# Designing a nanobody against a plant ubiquitin-like domain

The target is a ubiquitin-like domain-containing protein from Brassicaceae, the mustard family. The site spans an acidic stretch of helix, the hydrophobic loop that follows it, and neighbouring strands.

Target sequence: MQIIVKNMENRNVSLIVRGSTTIENLKAMIEDSEGVPVQMQRLIFSGKQLQDGHTLSHYSIQSGSYIHLVIRLVGGF

Starting nanobody: QVQLVESGGGLVQVGGSLRLSCVVSGSNFNIGAMGWYRQAPGKRREMVADIKFFGRTNYAGSVKGRFTISRDNAKKTSYLQMNNVKPEDTGVYYCRLKFFSSYWGQGTQVTVSS

Predicted complex (target, then binder):
């Protein structure tokens, strides 16, 4: 299924995923595509922050869903 | 205002070694993925290696076991250690920083002589 990851600047990235895709794997796919470190990614769907250890189907994410990417700055560097 | 400056290119004999460096300047951040690409005359620019901010690496199959990418985040610098070089490694080597957009250096020539 295709999902859309939207950043703070209204730029969209389309990714091919499965309902069984984990949140941590989705973050790795975003790092591969956009260069944003996994550790700095915050993903939001329907007002909820997506947590590692869960699948996309856990959050009822379907084809065509928009997921918001927020970049969390970490201390140091 | 982001600038990438490559250095360390030059002439190297087959089987020899060379180390390339790339420094990022003009930015408050270097948290993106850093990579090295190369272009031989008449060919497309191809990926050689990349390294994520926290150290995860990828290599082109043609350079695995011979080249090593590393980065020093405090110095905003990426390194490509080229060992056991072959004639097919000849080309212009470009540094890349990926953080949504791609930022490219001007390139440094590597020439492998027999």
């Amino acid at each position: 299924m295709q999902i859309i990851v939207k950043n703070m600047e209204n730029r969209n990235v389309s990714l091919i995923v499965r309902g069984s895709t984990t949140i941590e794997n989705l973050k790795a796919m975003i790092e591969d595509s956009e260069g944003v470190p996994v550790q700095m990614q915050r993903l939001i769907f329907s007002g909820k922050q997506l947590q590692d250890g869960h699948t996309l189907s856990h959050y009822s994410i379907q084809s065509g869903s928009y997921i918001h990417l927020v970049i969390r700055l970490v201390g140091g560097f | 205002q982001v600038q990438l400056v490559e250095s360390g290119g030059g002439l190297v004999q087959v089987g020899g070694s060379l180390r390339l460096s790339c420094v990022v300047s003009g930015s408050n951040f270097n948290i993106g993925a850093m990579g090295w690409y190369r272009q031989a005359p008449g060919k497309r620019r191809e990926m050689v290696a990349d390294i994520k901010f926290f150290g995860r690496t990828n290599y082109a199959g043609s350079v695995k076991g011979r080249f090593t990418i590393s980065r020093d985040n405090a110095k905003k610098t990426s390194y490509l250690q080229m060992n056991n070089v072959k004639p097919e490694d000849t080309g212009v080597y470009y540094c890349r920083l990926k953080f949504f957009s791609s930022y490219w250096g001007q390139g440094t020539q590597v020439t492998v002589s027999s």

All structures and binding effects here are predicted by computation, not measured in a laboratory. Residues are numbered sequentially along each chain, not by an antibody scheme. Every edit is to the nanobody, whose binding loops are CDR1, CDR2 and CDR3, and each candidate is compared with the working design, the best so far.

## Glycine 32 to arginine, lysine 52 to serine

Problem: What happens when CDR1 gains a positive charge and CDR2 loses one?

Solution: The modelled interaction gets much weaker, with no reliable pose. In the working design, Gly32 grazes target Gly35, while Lys52 rests on target Glu31 and forms a salt bridge with Asp32. Crowding, lost charge pairing or both could be responsible.

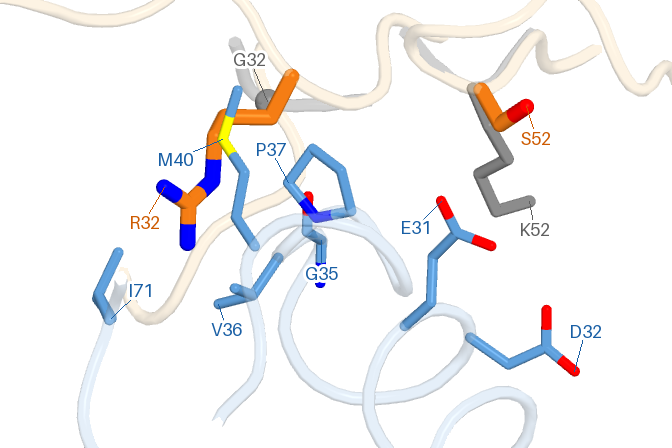
Arg32 and Ser52, laid onto the earlier pose near target Glu31, Asp32 and Gly35, with old side chains gray, new ones orange and target residues blue. Dashes in these pictures mark polar contacts in a single prediction; the text follows the consensus of the predictions, so the two can differ.

## Glycine 32 to methionine, arginine 56 to asparagine

Problem: How do neutral replacements fare in CDR1 and CDR2?

Solution: The modelled interaction weakens sharply, and no placement is trustworthy. Asparagine cannot reproduce Arg56's salt bridges to target Glu31 and Asp32, and methionine adds bulk where glycine had no side chain.

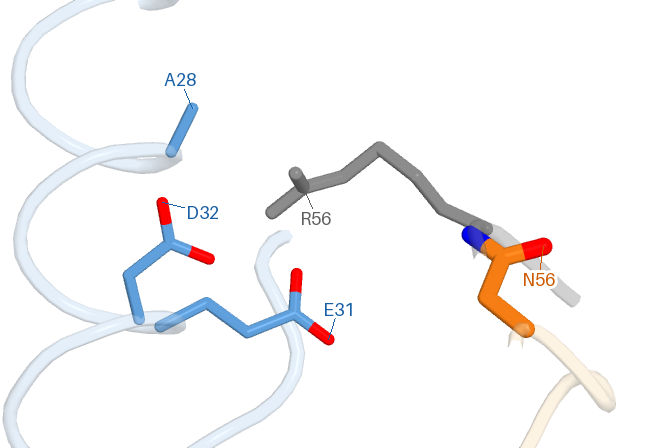
Arginine 56 to asparagine, with target Ala28, Glu31 and Asp32.

## Phenylalanine 99 to tyrosine, phenylalanine 100 to tryptophan

Problem: What do larger, more polar rings do in CDR3?

Solution: The modelled interaction gets stronger, and both edits enter the working design. Tyr99 stays on target Val36. Trp100 keeps phenylalanine's contacts with target Asn7, Glu34, Val36 and Leu69, including a backbone hydrogen bond to Glu34, and also reaches Arg11 and Asn12. Both positions let go of target Ile71. Tryptophan's wider coverage may explain the gain, though the edits are not tested separately.

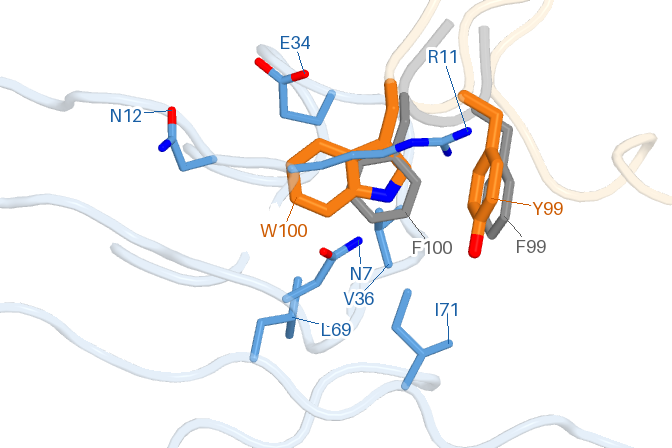
Tyr99 and Trp100, with target Asn7, Arg11, Asn12, Glu34 and Val36.

## Isoleucine 31 to threonine, phenylalanine 53 to tryptophan

Problem: How does a polar residue in CDR1 combine with a bigger ring in CDR2?

Solution: This gives a weaker modelled interaction. Ile31 and Phe53 both lie against target Met40 and Phe77. Thr31 keeps Met40 and picks up Pro37, while Trp53 retains only Pro37. Neither reaches Phe77, suggesting a poorer fit to this hydrophobic patch.

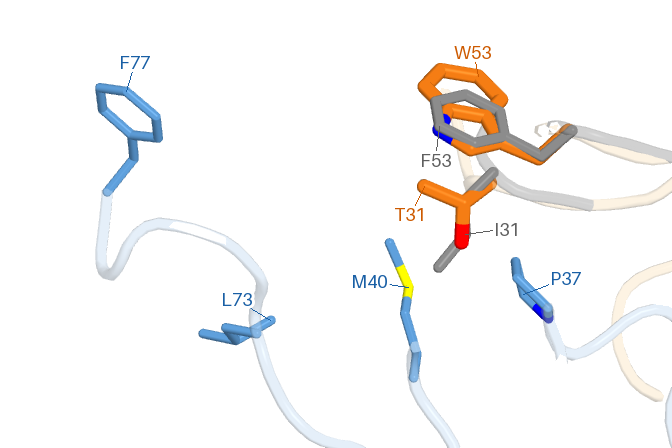
Thr31 and Trp53, with target Pro37, Met40 and Phe77.

## Arginine 56 to lysine, tyrosine 99 to glutamate

Problem: What follows from a like-charge swap in CDR2 and an acid in CDR3?

Solution: The modelled interaction becomes far weaker, without a dependable pose. Lysine preserves the charge facing target Glu31 and Asp32. Glutamate, however, replaces a ring on target Val36 with a negative charge near Glu34, making it the likelier cause.

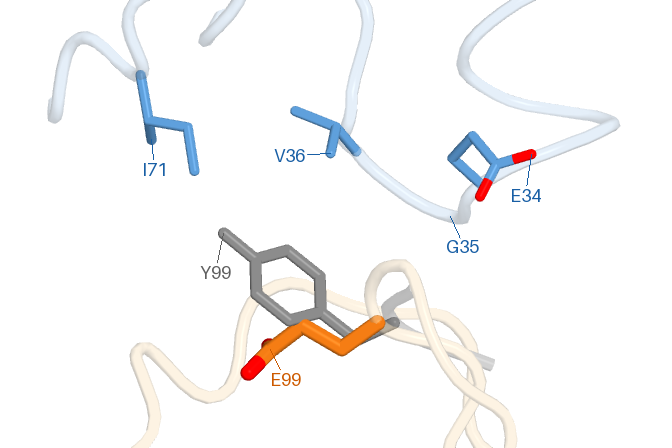
Tyrosine 99 to glutamate, with target Glu34, Val36 and Ile71.

## Lysine 52 to threonine, arginine 56 to alanine

Problem: What if CDR2 gives up these positive charges together?

Solution: The modelled interaction weakens. Their salt bridges to target Glu31 and Asp32 disappear: Thr52 only brushes Glu31, and Ala56 makes no lasting contact. A pose survives, hinting that the Gly32 edits contributed to the earlier, larger losses.

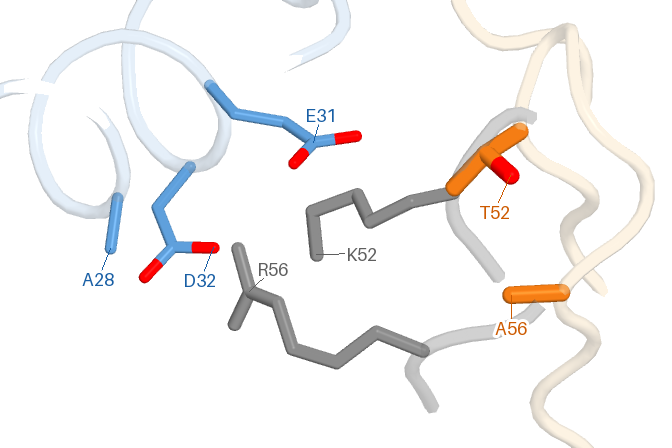
Thr52 and Ala56, with target Glu31 and Asp32.

## Alanine 33 to threonine, threonine 57 to alanine

Problem: Does it matter if CDR1 and CDR2 trade small residues?

Solution: The modelled interaction strengthens, and both edits are kept. Thr33 lightly touches target Glu31 as well as the Gly35 that alanine grazed. Position 57 has no stable contact either way, and the nanobody's Arg56 loses its salt bridge to target Glu31. These contacts do not explain the gain.

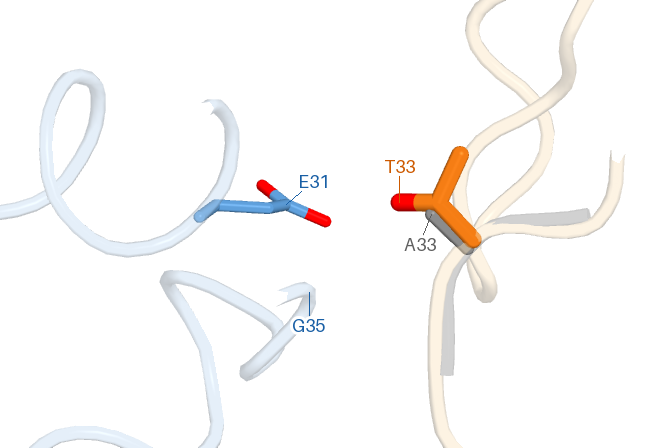
Alanine 33 to threonine, with target Glu31 and Gly35.

## Phenylalanine 54 to methionine, tryptophan 100 to leucine

Problem: How do non-aromatic hydrophobic residues compare with rings in CDR2 and CDR3?

Solution: The result is a weaker modelled interaction. Phe54 covers target Pro37, Gln39 and Met40, but Met54 keeps only Gln39. Leu100 hydrogen-bonds to the target's Arg11 and Glu34 and touches Val36 and Ile71, yet loses Asn7, Val13 and Leu69. Broad rings seem to cover these surfaces better.

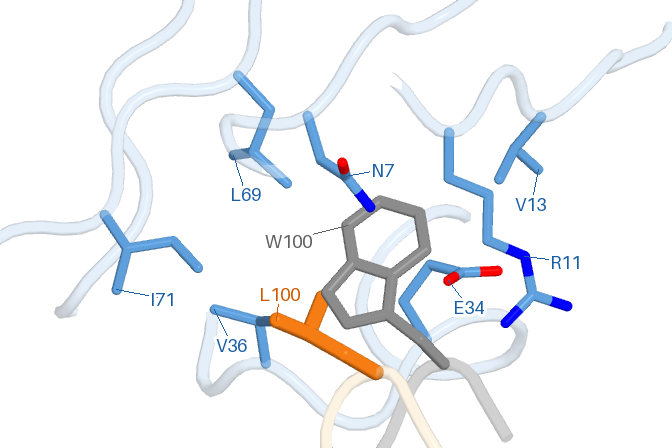
Tryptophan 100 to leucine, with target Arg11, Glu34, Val36 and Ile71.

## Glycine 32 to arginine, lysine 52 to serine, revisited

Problem: How does this pair behave in the updated working design?

Solution: Again the modelled interaction is much weaker, and the pose uncertain. Serine cannot supply Lys52's salt bridge to target Asp32, and arginine may still be too bulky beside target Gly35.

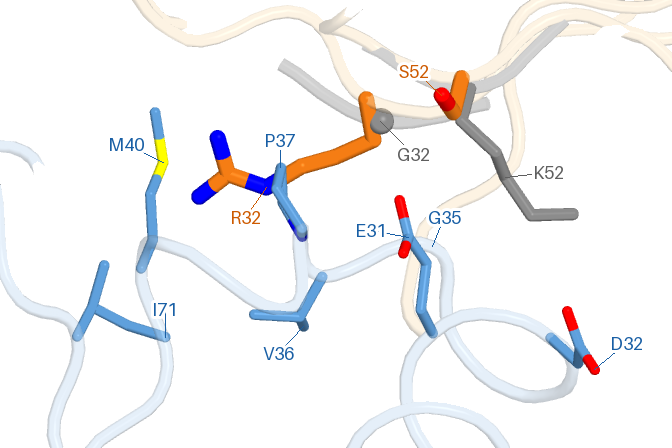
Arg32 and Ser52, laid onto the earlier pose near target Glu31, Asp32 and Gly35.

## Glycine 32 to leucine, phenylalanine 54 to leucine

Problem: What does leucine do in both CDR1 and CDR2?

Solution: The modelled interaction gets far weaker, and no convincing pose emerges. Leu32 may crowd target Gly35, while position 54 gives up the ring lying across target Pro37, Gln39 and Met40.

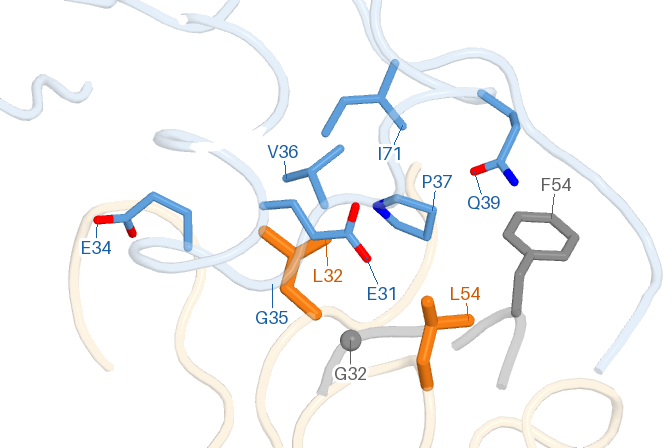
Leu32 and Leu54, with target Gly35, Pro37 and Gln39.

## Alanine 57 to isoleucine, tryptophan 100 to isoleucine

Problem: What about branched side chains in CDR2 and CDR3?

Solution: They weaken the modelled interaction greatly. Position 57 still has no stable contact. Ile100 holds on to target Arg11 and the Glu34 backbone but loses Asn7, Val13, Val36 and Leu69. The nanobody's Phe53 and Phe54 also slip off target Met40, and Arg56's restored bridge to target Glu31 evidently cannot compensate.

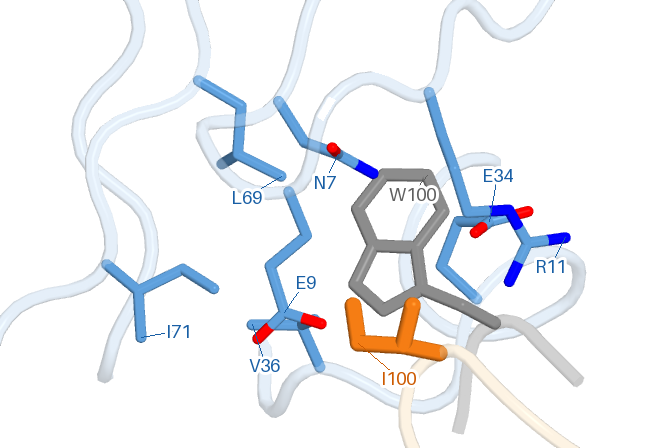
Tryptophan 100 to isoleucine, with target Asn7, Arg11, Glu34 and Val36.

## Isoleucine 31 to alanine, lysine 98 to tyrosine

Problem: What comes of trimming CDR1 while adding a ring to CDR3?

Solution: A much weaker modelled interaction, with no credible pose. Alanine removes most of the side chain touching target Pro37 and Met40, and tyrosine may fit poorly where flexible Lys98 meets target Glu34.

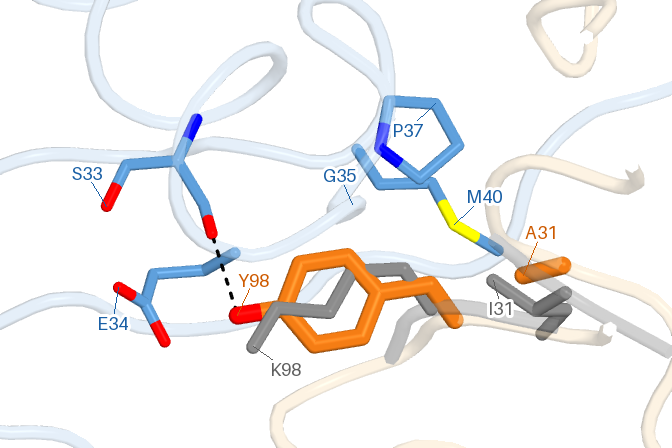
Ala31 and Tyr98, with target Glu34, Pro37 and Met40.

## Phenylalanine 53 to methionine, tyrosine 99 to arginine

Problem: How do long, flexible chains compare with these CDR2 and CDR3 rings?

Solution: The modelled interaction gets weaker. Met53 keeps target Pro37 and Met40 and adds Phe77, but neighbouring Phe54 loses Pro37 and Met40. Arg99 merely skims target Val36, where tyrosine sat firmly. The nanobody's Lys98 gains a salt bridge to target Glu34 but approaches the like-charged Arg11. Lost hydrophobic contact may outweigh the additions.

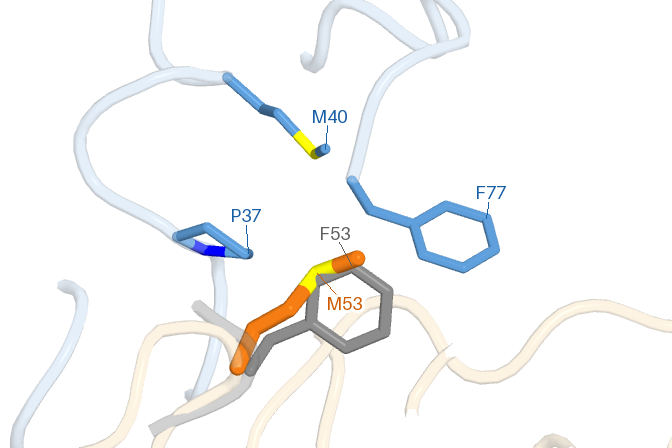
Phenylalanine 53 to methionine, with target Pro37, Met40 and Phe77.

## Lysine 98 to leucine, serine 101 to glycine

Problem: What happens when CDR3 sheds a charge and a hydroxyl?

Solution: The modelled interaction grows stronger, and the working design takes both edits. Lys98 rested only on target Glu34, whereas Leu98 lies along Ser33, Glu34 and Gly35. Gly101 gives up serine's hydrogen bond to target Arg11, and the nanobody's Arg56 loses its bridge to target Asp32. A snugger fit at the helix end may outweigh those losses, though glycine's flexibility could also help.

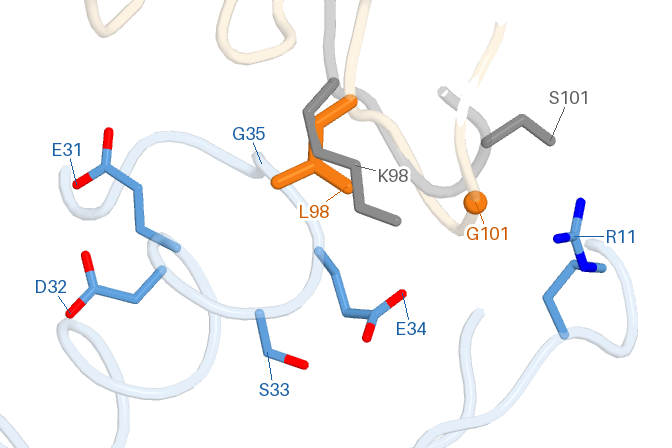
Leu98 and Gly101, with target Arg11, Ser33, Glu34 and Gly35.

## Phenylalanine 53 to isoleucine, leucine 98 to tryptophan

Problem: What if CDR2 loses a ring and CDR3 gains one?

Solution: The modelled interaction is far weaker, leaving no reliable pose. Phe53's ring no longer covers target Pro37, Met40 and Phe77. Tryptophan, like tyrosine before it, may be too bulky for leucine's place along target Ser33 to Gly35.

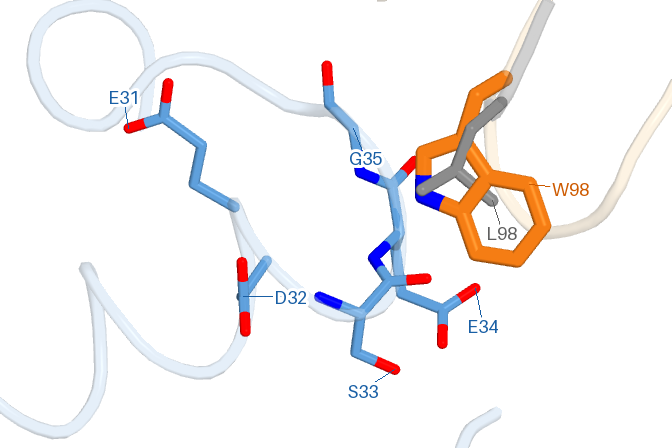
Leucine 98 to tryptophan, with target Ser33, Glu34 and Gly35.

## Isoleucine 31 to serine, tryptophan 100 to serine

Problem: How does small, polar serine fare in CDR1 and CDR3?

Solution: The modelled interaction weakens substantially. Ser31 still touches target Met40. Ser100 keeps the backbone hydrogen bonds with target Arg11 and Glu34 but none of tryptophan's packing, suggesting that those bonds alone are not enough.

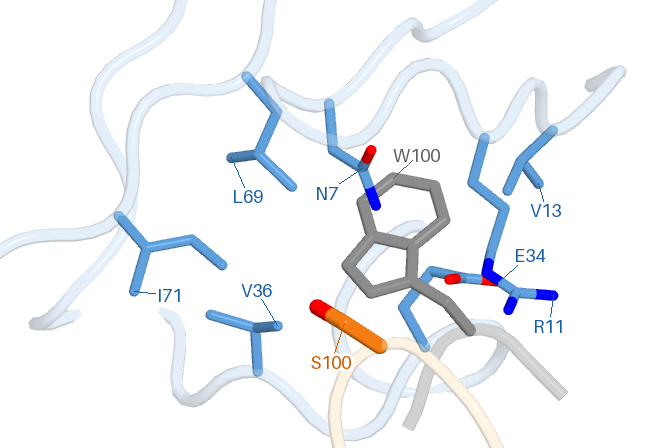
Tryptophan 100 to serine, with target Asn7, Arg11, Glu34 and Val36.

## Isoleucine 31 to leucine, glycine 32 to tyrosine

Problem: What do an isomer swap and a new ring do side by side in CDR1?

Solution: They make the modelled interaction much weaker. Tyr32 gains contact with target Gly35, Val36 and Pro37, but the nanobody's Leu31 leaves target Met40 and its Tyr99 leaves Val36. The new ring may displace more useful contacts than it makes.

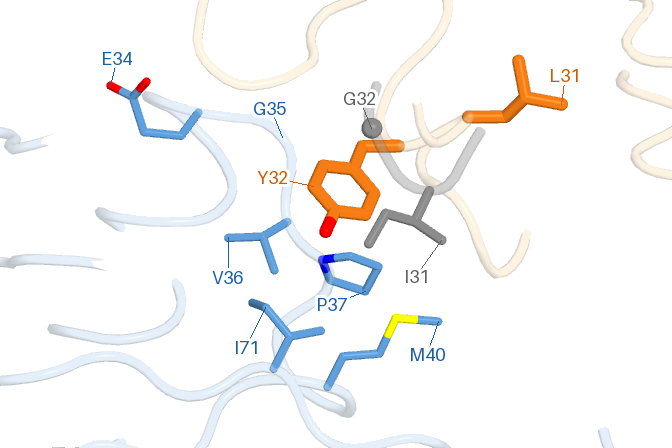
Leu31 and Tyr32, with target Gly35, Val36, Pro37 and Met40.

## Phenylalanine 53 to isoleucine, phenylalanine 54 to threonine

Problem: How do branched residues compare with CDR2's adjacent rings?

Solution: The modelled interaction gets far weaker. Ile53 keeps target Pro37 and Phe77 but loses Met40. Thr54 loses target Pro37 and Met40 and only grazes Gln39. The smaller side chains apparently leave this patch poorly covered.

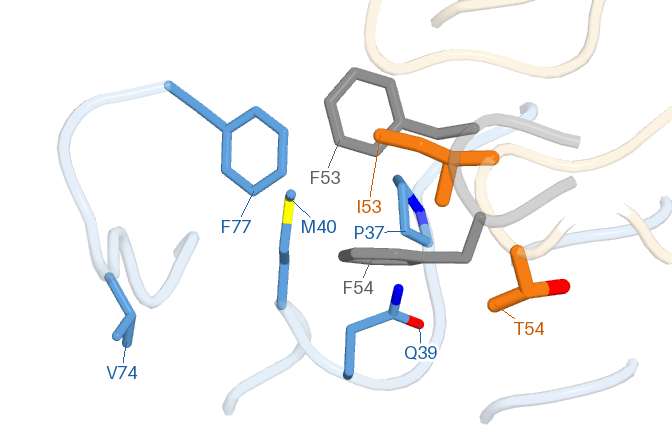
Ile53 and Thr54, with target Pro37, Gln39, Met40 and Phe77.

## The final design

The best design is the candidate that introduced Leu98 and Gly101, and it also carries Thr33, Ala57, Tyr99 and Trp100. Its modelled interaction is much stronger than the starting nanobody's, and its interface is predicted with confidence.

Final sequence: QVQLVESGGGLVQVGGSLRLSCVVSGSNFNIGTMGWYRQAPGKRREMVADIKFFGRANYAGSVKGRFTISRDNAKKTSYLQMNNVKPEDTGVYYCRLLYWGSYWGQGTQVTVSS

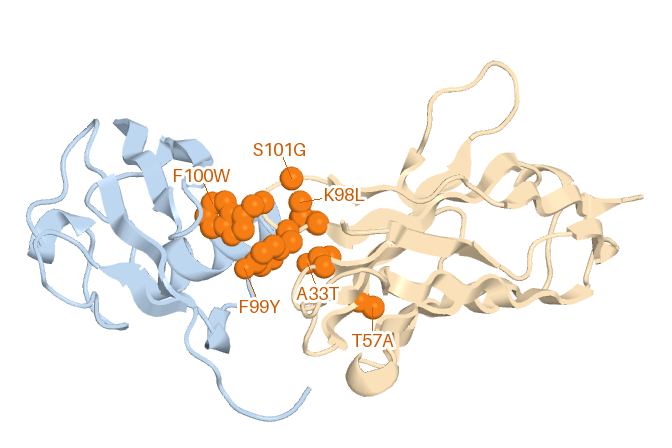
The final complex, with the target pale blue, the nanobody pale orange and side chains that differ from the start as orange spheres.

## What this target wants from a binder

Because the edits came in pairs, preferences at single positions are inferences. In CDR3, the predictions favor a large aromatic at 100, with tryptophan spanning target Asn7, Arg11 to Val13, Glu34 and Val36 while its backbone hydrogen-bonds to Arg11 and Glu34. They also favor a ring at 99 on target Val36 and a medium hydrophobic residue at 98 along the helix end.

The target's patch of Pro37, Gln39, Met40 and Phe77 appears best served by the nanobody's Ile31, Phe53 and Phe54. Lys52 supplies a positive charge for target Asp32, whereas Arg56's salt bridges seem dispensable.

The predictions argue against bulk at nanobody position 32, rings at 98, charges at 99, and smaller side chains at 53, 54 or 100.